Fitting a nanobody to a helical surface of mixed polarity

A helical surface that mixes hydrophobic and charged side chains poses two problems for a binder. It must cover the nonpolar groups closely, and it must offer partners to the polar groups that it cuts off from water. Here the target is a cytoplasmic protein, or possibly one domain of it, and the binder is a nanobody. All structures and binding outcomes are computed predictions rather than measurements.

Target sequence: MKTPLNMLHDIVAQISEGTTLLEMIYINTEEMNEETDCALTCIIRSFDKTSEIAYAYIEELAKNEKAAPSHRRKYN

Starting nanobody: EVQLVESGGGLVQPGGSLRLSCAASGFNFDYSAMYWVRQAPGKGLEWVATISAATNTTYYVDSVKGRFTISRDNAKKSLYLQMNSLRAEDTAVYYCARIPLDSPGPDRAAAILGYRGQGTLVTVSS

Numbering runs sequentially along each chain and follows no antibody scheme. Residues belong to the binder unless marked as the target's. At the start, Y35, W47, I99 and I112 surround target I27, while W47, T50 and Y59 cover target M24. This design is the first reference, and each step mutates the best design so far.

Step 1 combines A54Q in CDR2 with I99A and R108V in CDR3. Against the reference, the variant is predicted to be a far poorer binder. In the reference, A54 touches target A13, I99 lies against target E23 and I27, and R108 rests on target Y26 while hydrogen bonding to the backbone of target T29 and E30. Alanine offers less surface than isoleucine, and a valine side chain cannot donate hydrogen bonds. Either loss could matter, but the variant has no reliable pose to show which.

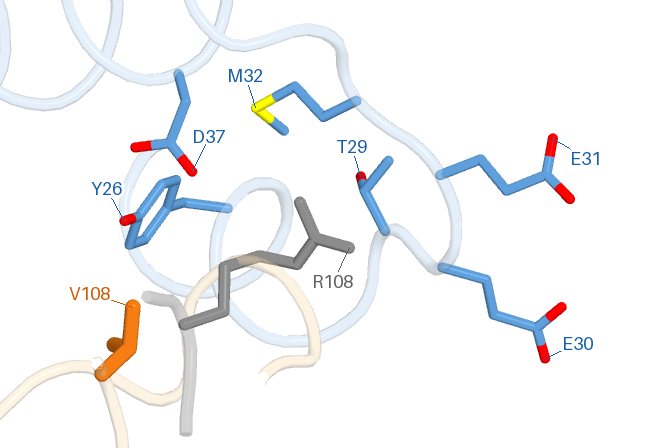
R108V, overlaid on the reference pose near target Y26, T29 and E30, with the old side chain gray, the new one orange and target residues blue. Each close-up shows one of several predicted models, with close polar atoms joined by dashes; only those that persist from model to model count as bonds in the text.

Step 2 makes Y31I in CDR1, which is expected to leave an equally good binder. Tyrosine lies against target Y55 and hydrogen bonds to target E59. Isoleucine gives up that bond but touches target E52 as well as Y55, apparently an even trade. The reference stands.

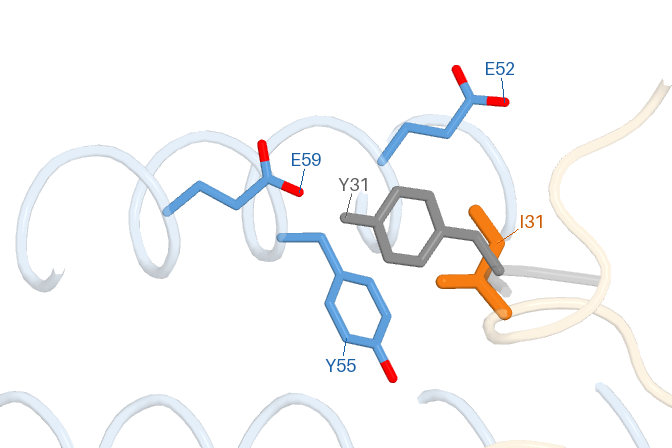
Y31I beside target E52, Y55 and E59.

Step 3 joins A54S with I99L and L101N in CDR3, and the predicted effect is unfavorable. L101 normally sits against target I44 and forms a backbone hydrogen bond with target R45. Polar asparagine may cover the target's isoleucine poorly, but the variant cannot be placed with confidence, and the three effects cannot be separated.

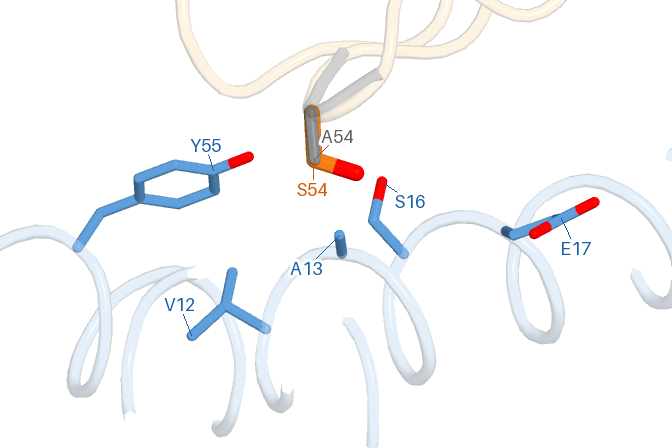
A54S, overlaid on the reference pose near target V12, A13 and S16.

Step 4 pairs L101Q with R108T. The likely effect is that binding gets much weaker. No dependable pose emerges, but glutamine would bring an amide to target I44, and threonine is probably too short to reach the target backbone at T29 and E30.

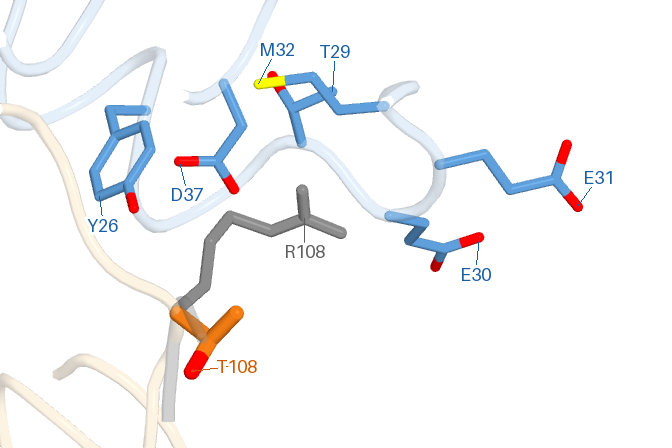
R108T, overlaid on the reference pose near target Y26, T29 and E30.

Step 5 makes I99P and A111S in CDR3. Taken together, they are predicted to disfavor binding strongly. A111 only grazes target Y26, whereas I99 helps cover target E23 and I27. Proline removes a backbone NH and restricts the chain, so it may distort the base of the loop, although the variant's pose is too uncertain to confirm this.

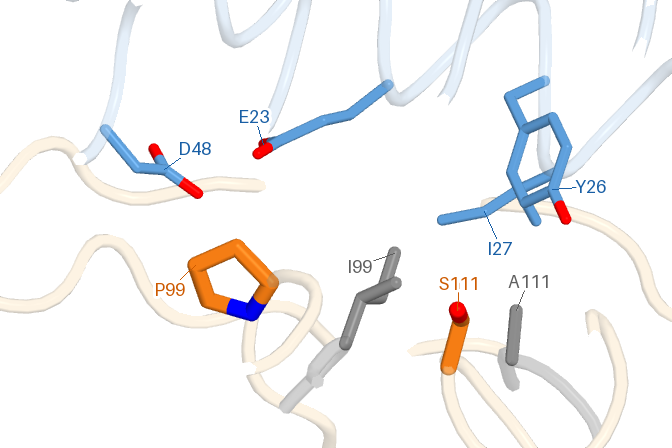
I99P and A111S with target E23, Y26, I27 and D48.

Step 6 combines T50L in CDR2 with L101E, and the pair is predicted to impair binding severely. Leucine may crowd the space that threonine fills beside target M24, while glutamate would put a charge against nonpolar target I44. Without a trustworthy pose, both explanations are conjecture. The starting design remains the reference.

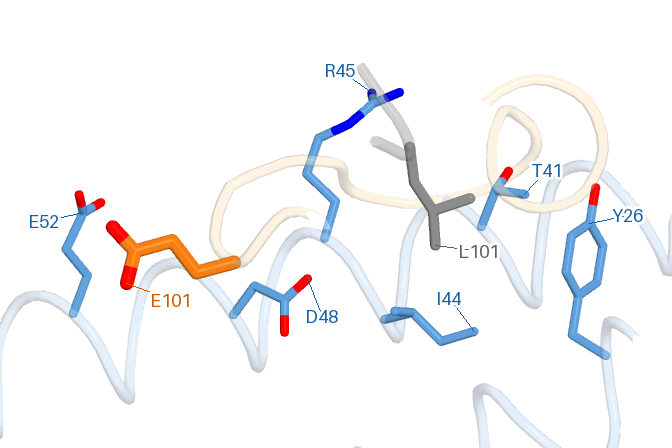
L101E, overlaid on the reference pose near target I44, R45 and D48.

Step 7 makes P100D and L113F in CDR3. Against the reference, this is predicted to give a better binder. Neither original residue touches the target steadily, and nor does D100, but F113 reaches target I27. Nearby, L101 and I112 gain contact with target Y26 and D102 forms a salt bridge with target R45, while R108 loses its bond to target E30. The larger ring plausibly extends the hydrophobic cluster, though replacing proline may also let the loop settle. Both mutations enter the reference.

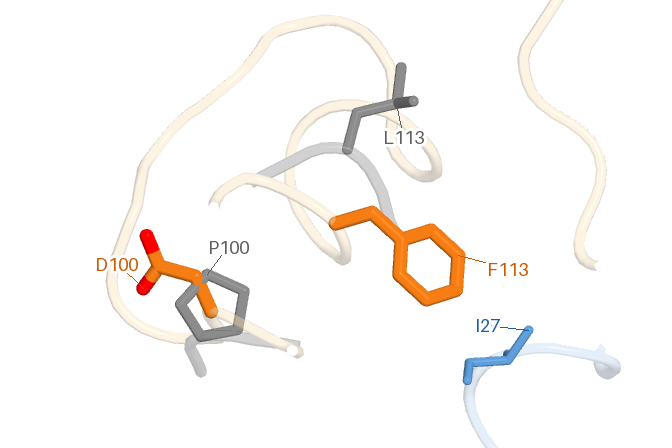
L113F and P100D with target I27.

Step 8 makes Y31F, which leaves predicted binding about as strong as before. Both rings lie against target Y55, so the tyrosine hydroxyl seems to add little here. The reference keeps Y31.

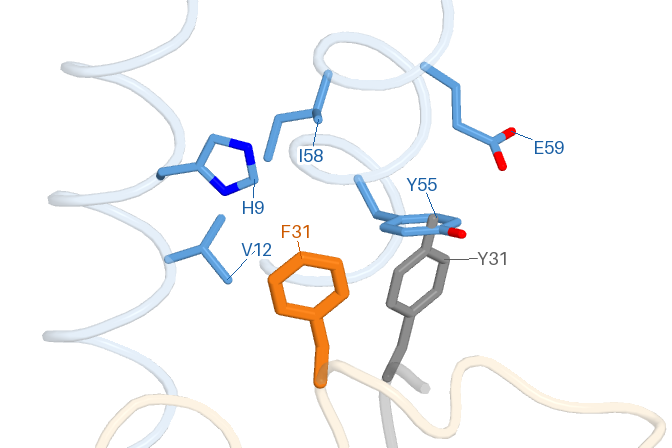
Y31F near target H9, Y55 and E59.

Step 9 introduces P104R in CDR3, and the computed effect is favorable. Proline makes no lasting contact, whereas arginine forms a salt bridge with target D37. A54 also gains a backbone hydrogen bond with target S16, and R108 ceases to rest on target Y26. A long, positive side chain suits a carboxylate beyond proline's reach, which probably explains the gain. R104 is carried forward.

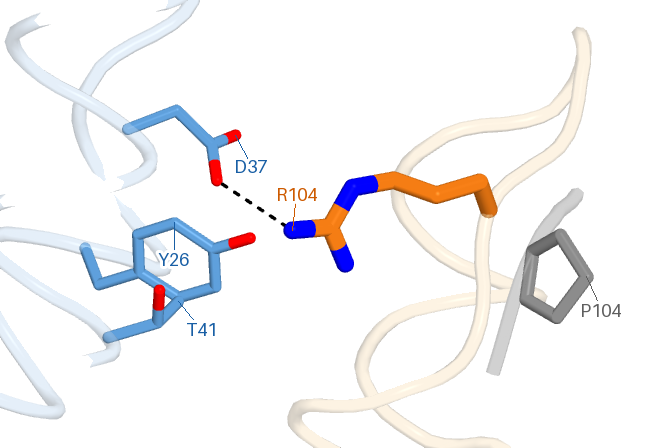
P104R near target Y26, D37 and T41, with the earlier binder overlaid on the new pose.

Step 10 combines A33N in CDR1 with I99L and F113L. The expected effect is that binding gets weaker. Where alanine touches target T20, N33 hydrogen bonds to target T20 and E23. L113 still meets target I27, but L99 leaves it for target I44 and D48. Y35 also loses target I27, and T50 loses target M24. The new bonds apparently fail to repay this thinner hydrophobic cover, and the variant is set aside.

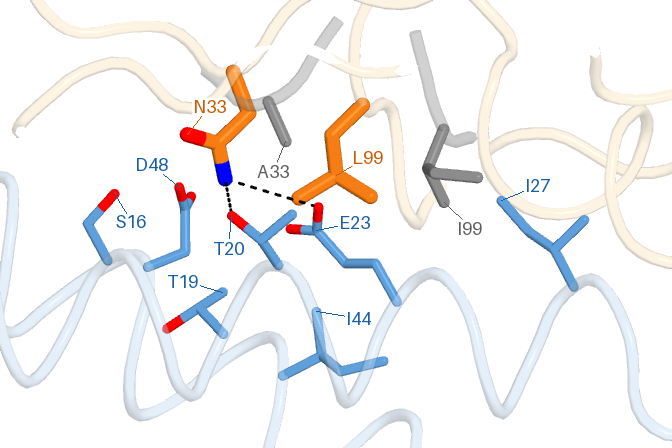
A33N and I99L among target T20, E23, I27, I44 and D48.

Step 11 makes N28T in CDR1 along with I99L and R104P. As a group, these are predicted to disfavor binding. N28 only brushes target Y75, and T28 has no stable contact. This time L99 keeps isoleucine's partners, target E23 and I27. The clearest loss is the salt bridge to target D37, as expected from reversing step 9, though the other mutations may contribute.

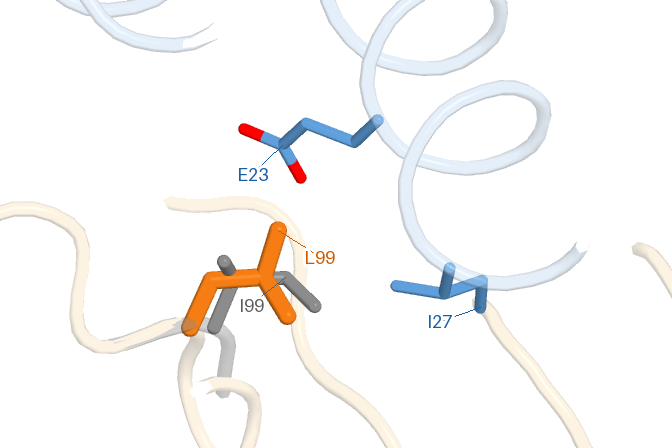
I99L beside target E23 and I27.

Step 12 combines Y35W in CDR1 with R104A and F113Y, which together are predicted to impair binding greatly. W35 touches target E23, M24 and I27 but lacks tyrosine's hydrogen bond to target E23. A104 cannot pair with target D37, and Y113 no longer holds target I27, perhaps because its hydroxyl fits poorly there. Polar and nonpolar contacts disappear together, so no single mutation can take the blame.

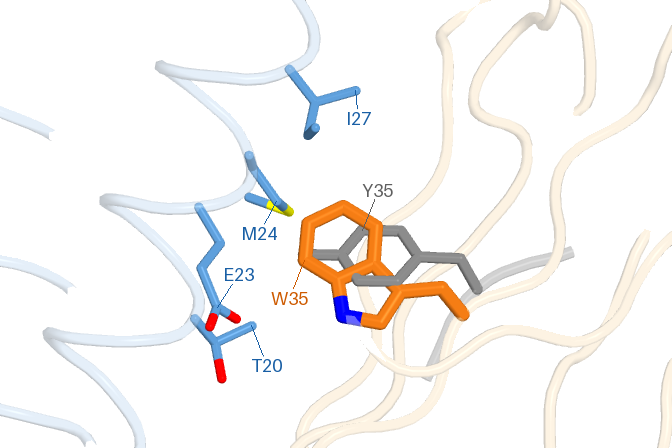
Y35W among target T20, E23, M24 and I27.

Step 13 makes Y59W in CDR2. Against the reference, predicted binding is essentially unchanged. Either ring covers target T20, L21 and M24. Elsewhere, Y31 gains hydrogen bonds with target H9 and S16, while the bond from A54 to target S16 and the R104 salt bridge are lost. These shifts may cancel, and Y59 stays.

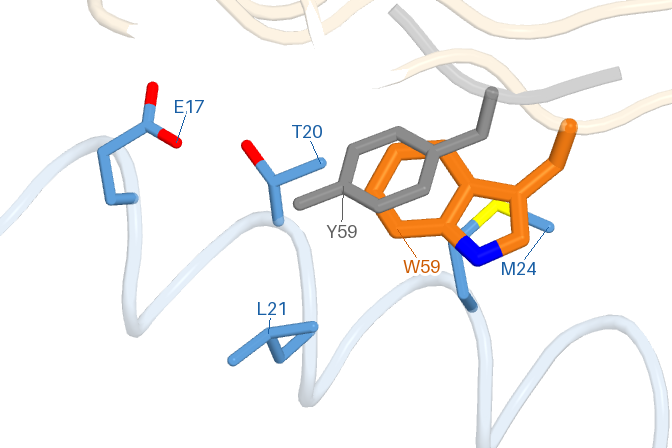
Y59W beside target T20, L21 and M24.

Step 14 makes Y35Q, which is expected to leave a weaker binder. Tyrosine both hydrogen bonds to target E23 and lies against target I27. Glutamine sustains neither contact, and the R104 salt bridge also lapses. This single mutation suggests that polarity alone is insufficient at position 35, where a ring can both cover a nonpolar neighbor and position a hydroxyl.

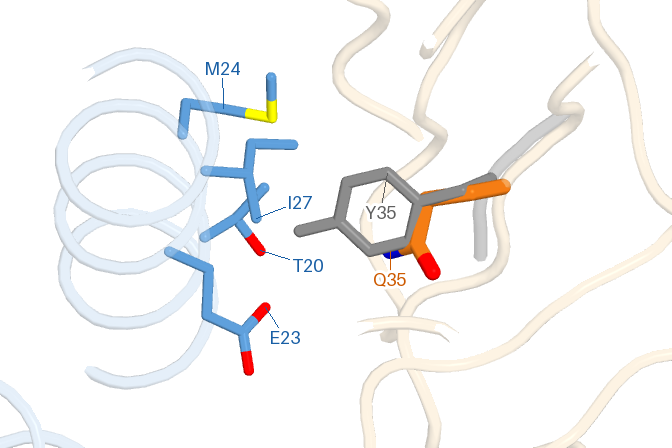
Y35Q near target E23, M24 and I27.

Step 15 pairs N28D with R104P, and the modelled effect is unfavorable. The glancing contact of N28 with target Y75 gives way to no steady contact. Proline again removes the salt bridge to target D37, and L101 loses its backbone hydrogen bond with target R45. In light of step 9, the missing arginine is the likelier cause. The reference is unchanged.

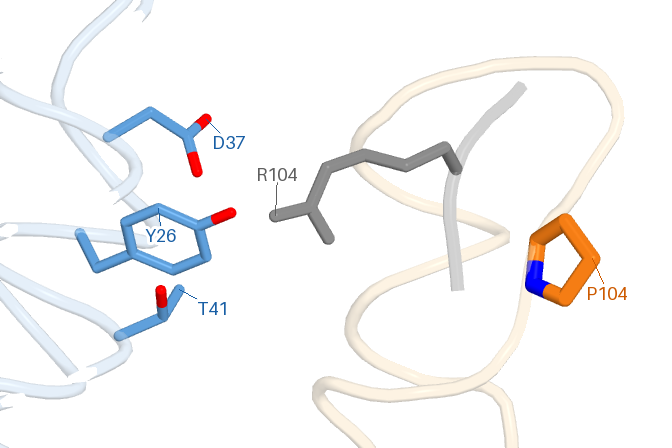
R104P near target Y26, D37 and T41.

Step 16 combines Y31W and S32Y in CDR1 with T50V in CDR2. The predicted effect is that binding gets stronger. W31 spreads from target Y55 onto target E52 and A56, and Y32 hydrogen bonds to target E52, where serine has no steady partner. Valine, similar in shape to threonine but nonpolar, keeps target M24 and adds target T20. T57 also settles against target E17. Any of the three mutations could contribute, and all are kept.

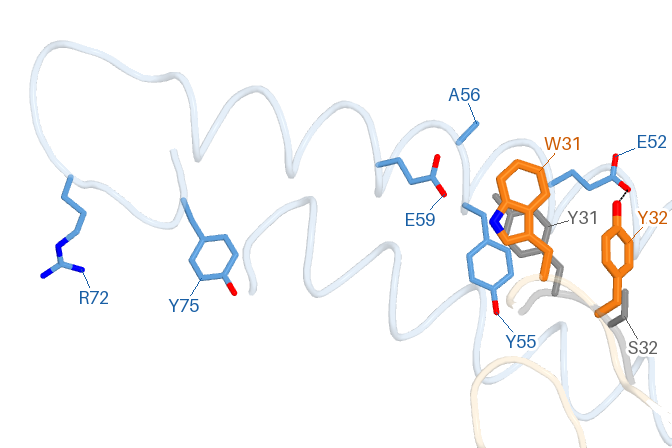
Y31W and S32Y near target E52, Y55, A56 and E59.

The best design of the series carries Y31W, S32Y, T50V, P100D, P104R and L113F. It is predicted to bind far better than the start, and its interface is modelled with confidence.

Final nanobody: EVQLVESGGGLVQPGGSLRLSCAASGFNFDWYAMYWVRQAPGKGLEWVAVISAATNTTYYVDSVKGRFTISRDNAKKSLYLQMNSLRAEDTAVYYCARIDLDSRGPDRAAAIFGYRGQGTLVTVSS

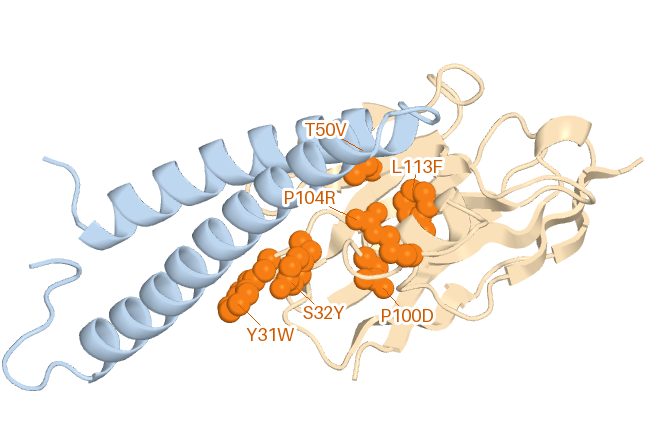
The final complex, with the target pale blue, the binder pale orange and side chains that differ from the start as orange spheres.

The predictions favor close hydrophobic cover of two target residues, with Y35, W47, I99, I112 and F113 around target I27, and W47, V50 and Y59 over target M24. L101 extends this cover to target Y26 and I44. Position 35 does best with tyrosine, which also bonds to target E23, whereas position 59 accepts tyrosine or tryptophan. Position 31 tolerates several bulky side chains against target Y55, and the best design pairs tryptophan there with Y32.

Around this core, the predictions favor matched polar partners: R104 for target D37, D102 for target R45, R108 for the target backbone near T29, and hydroxyl groups for target E17 and E52. They argue against glutamine at 35 and proline at 104. Less certainly, since these mutations occur only in combination, they also argue against replacing I99, making position 101 polar or shortening R108.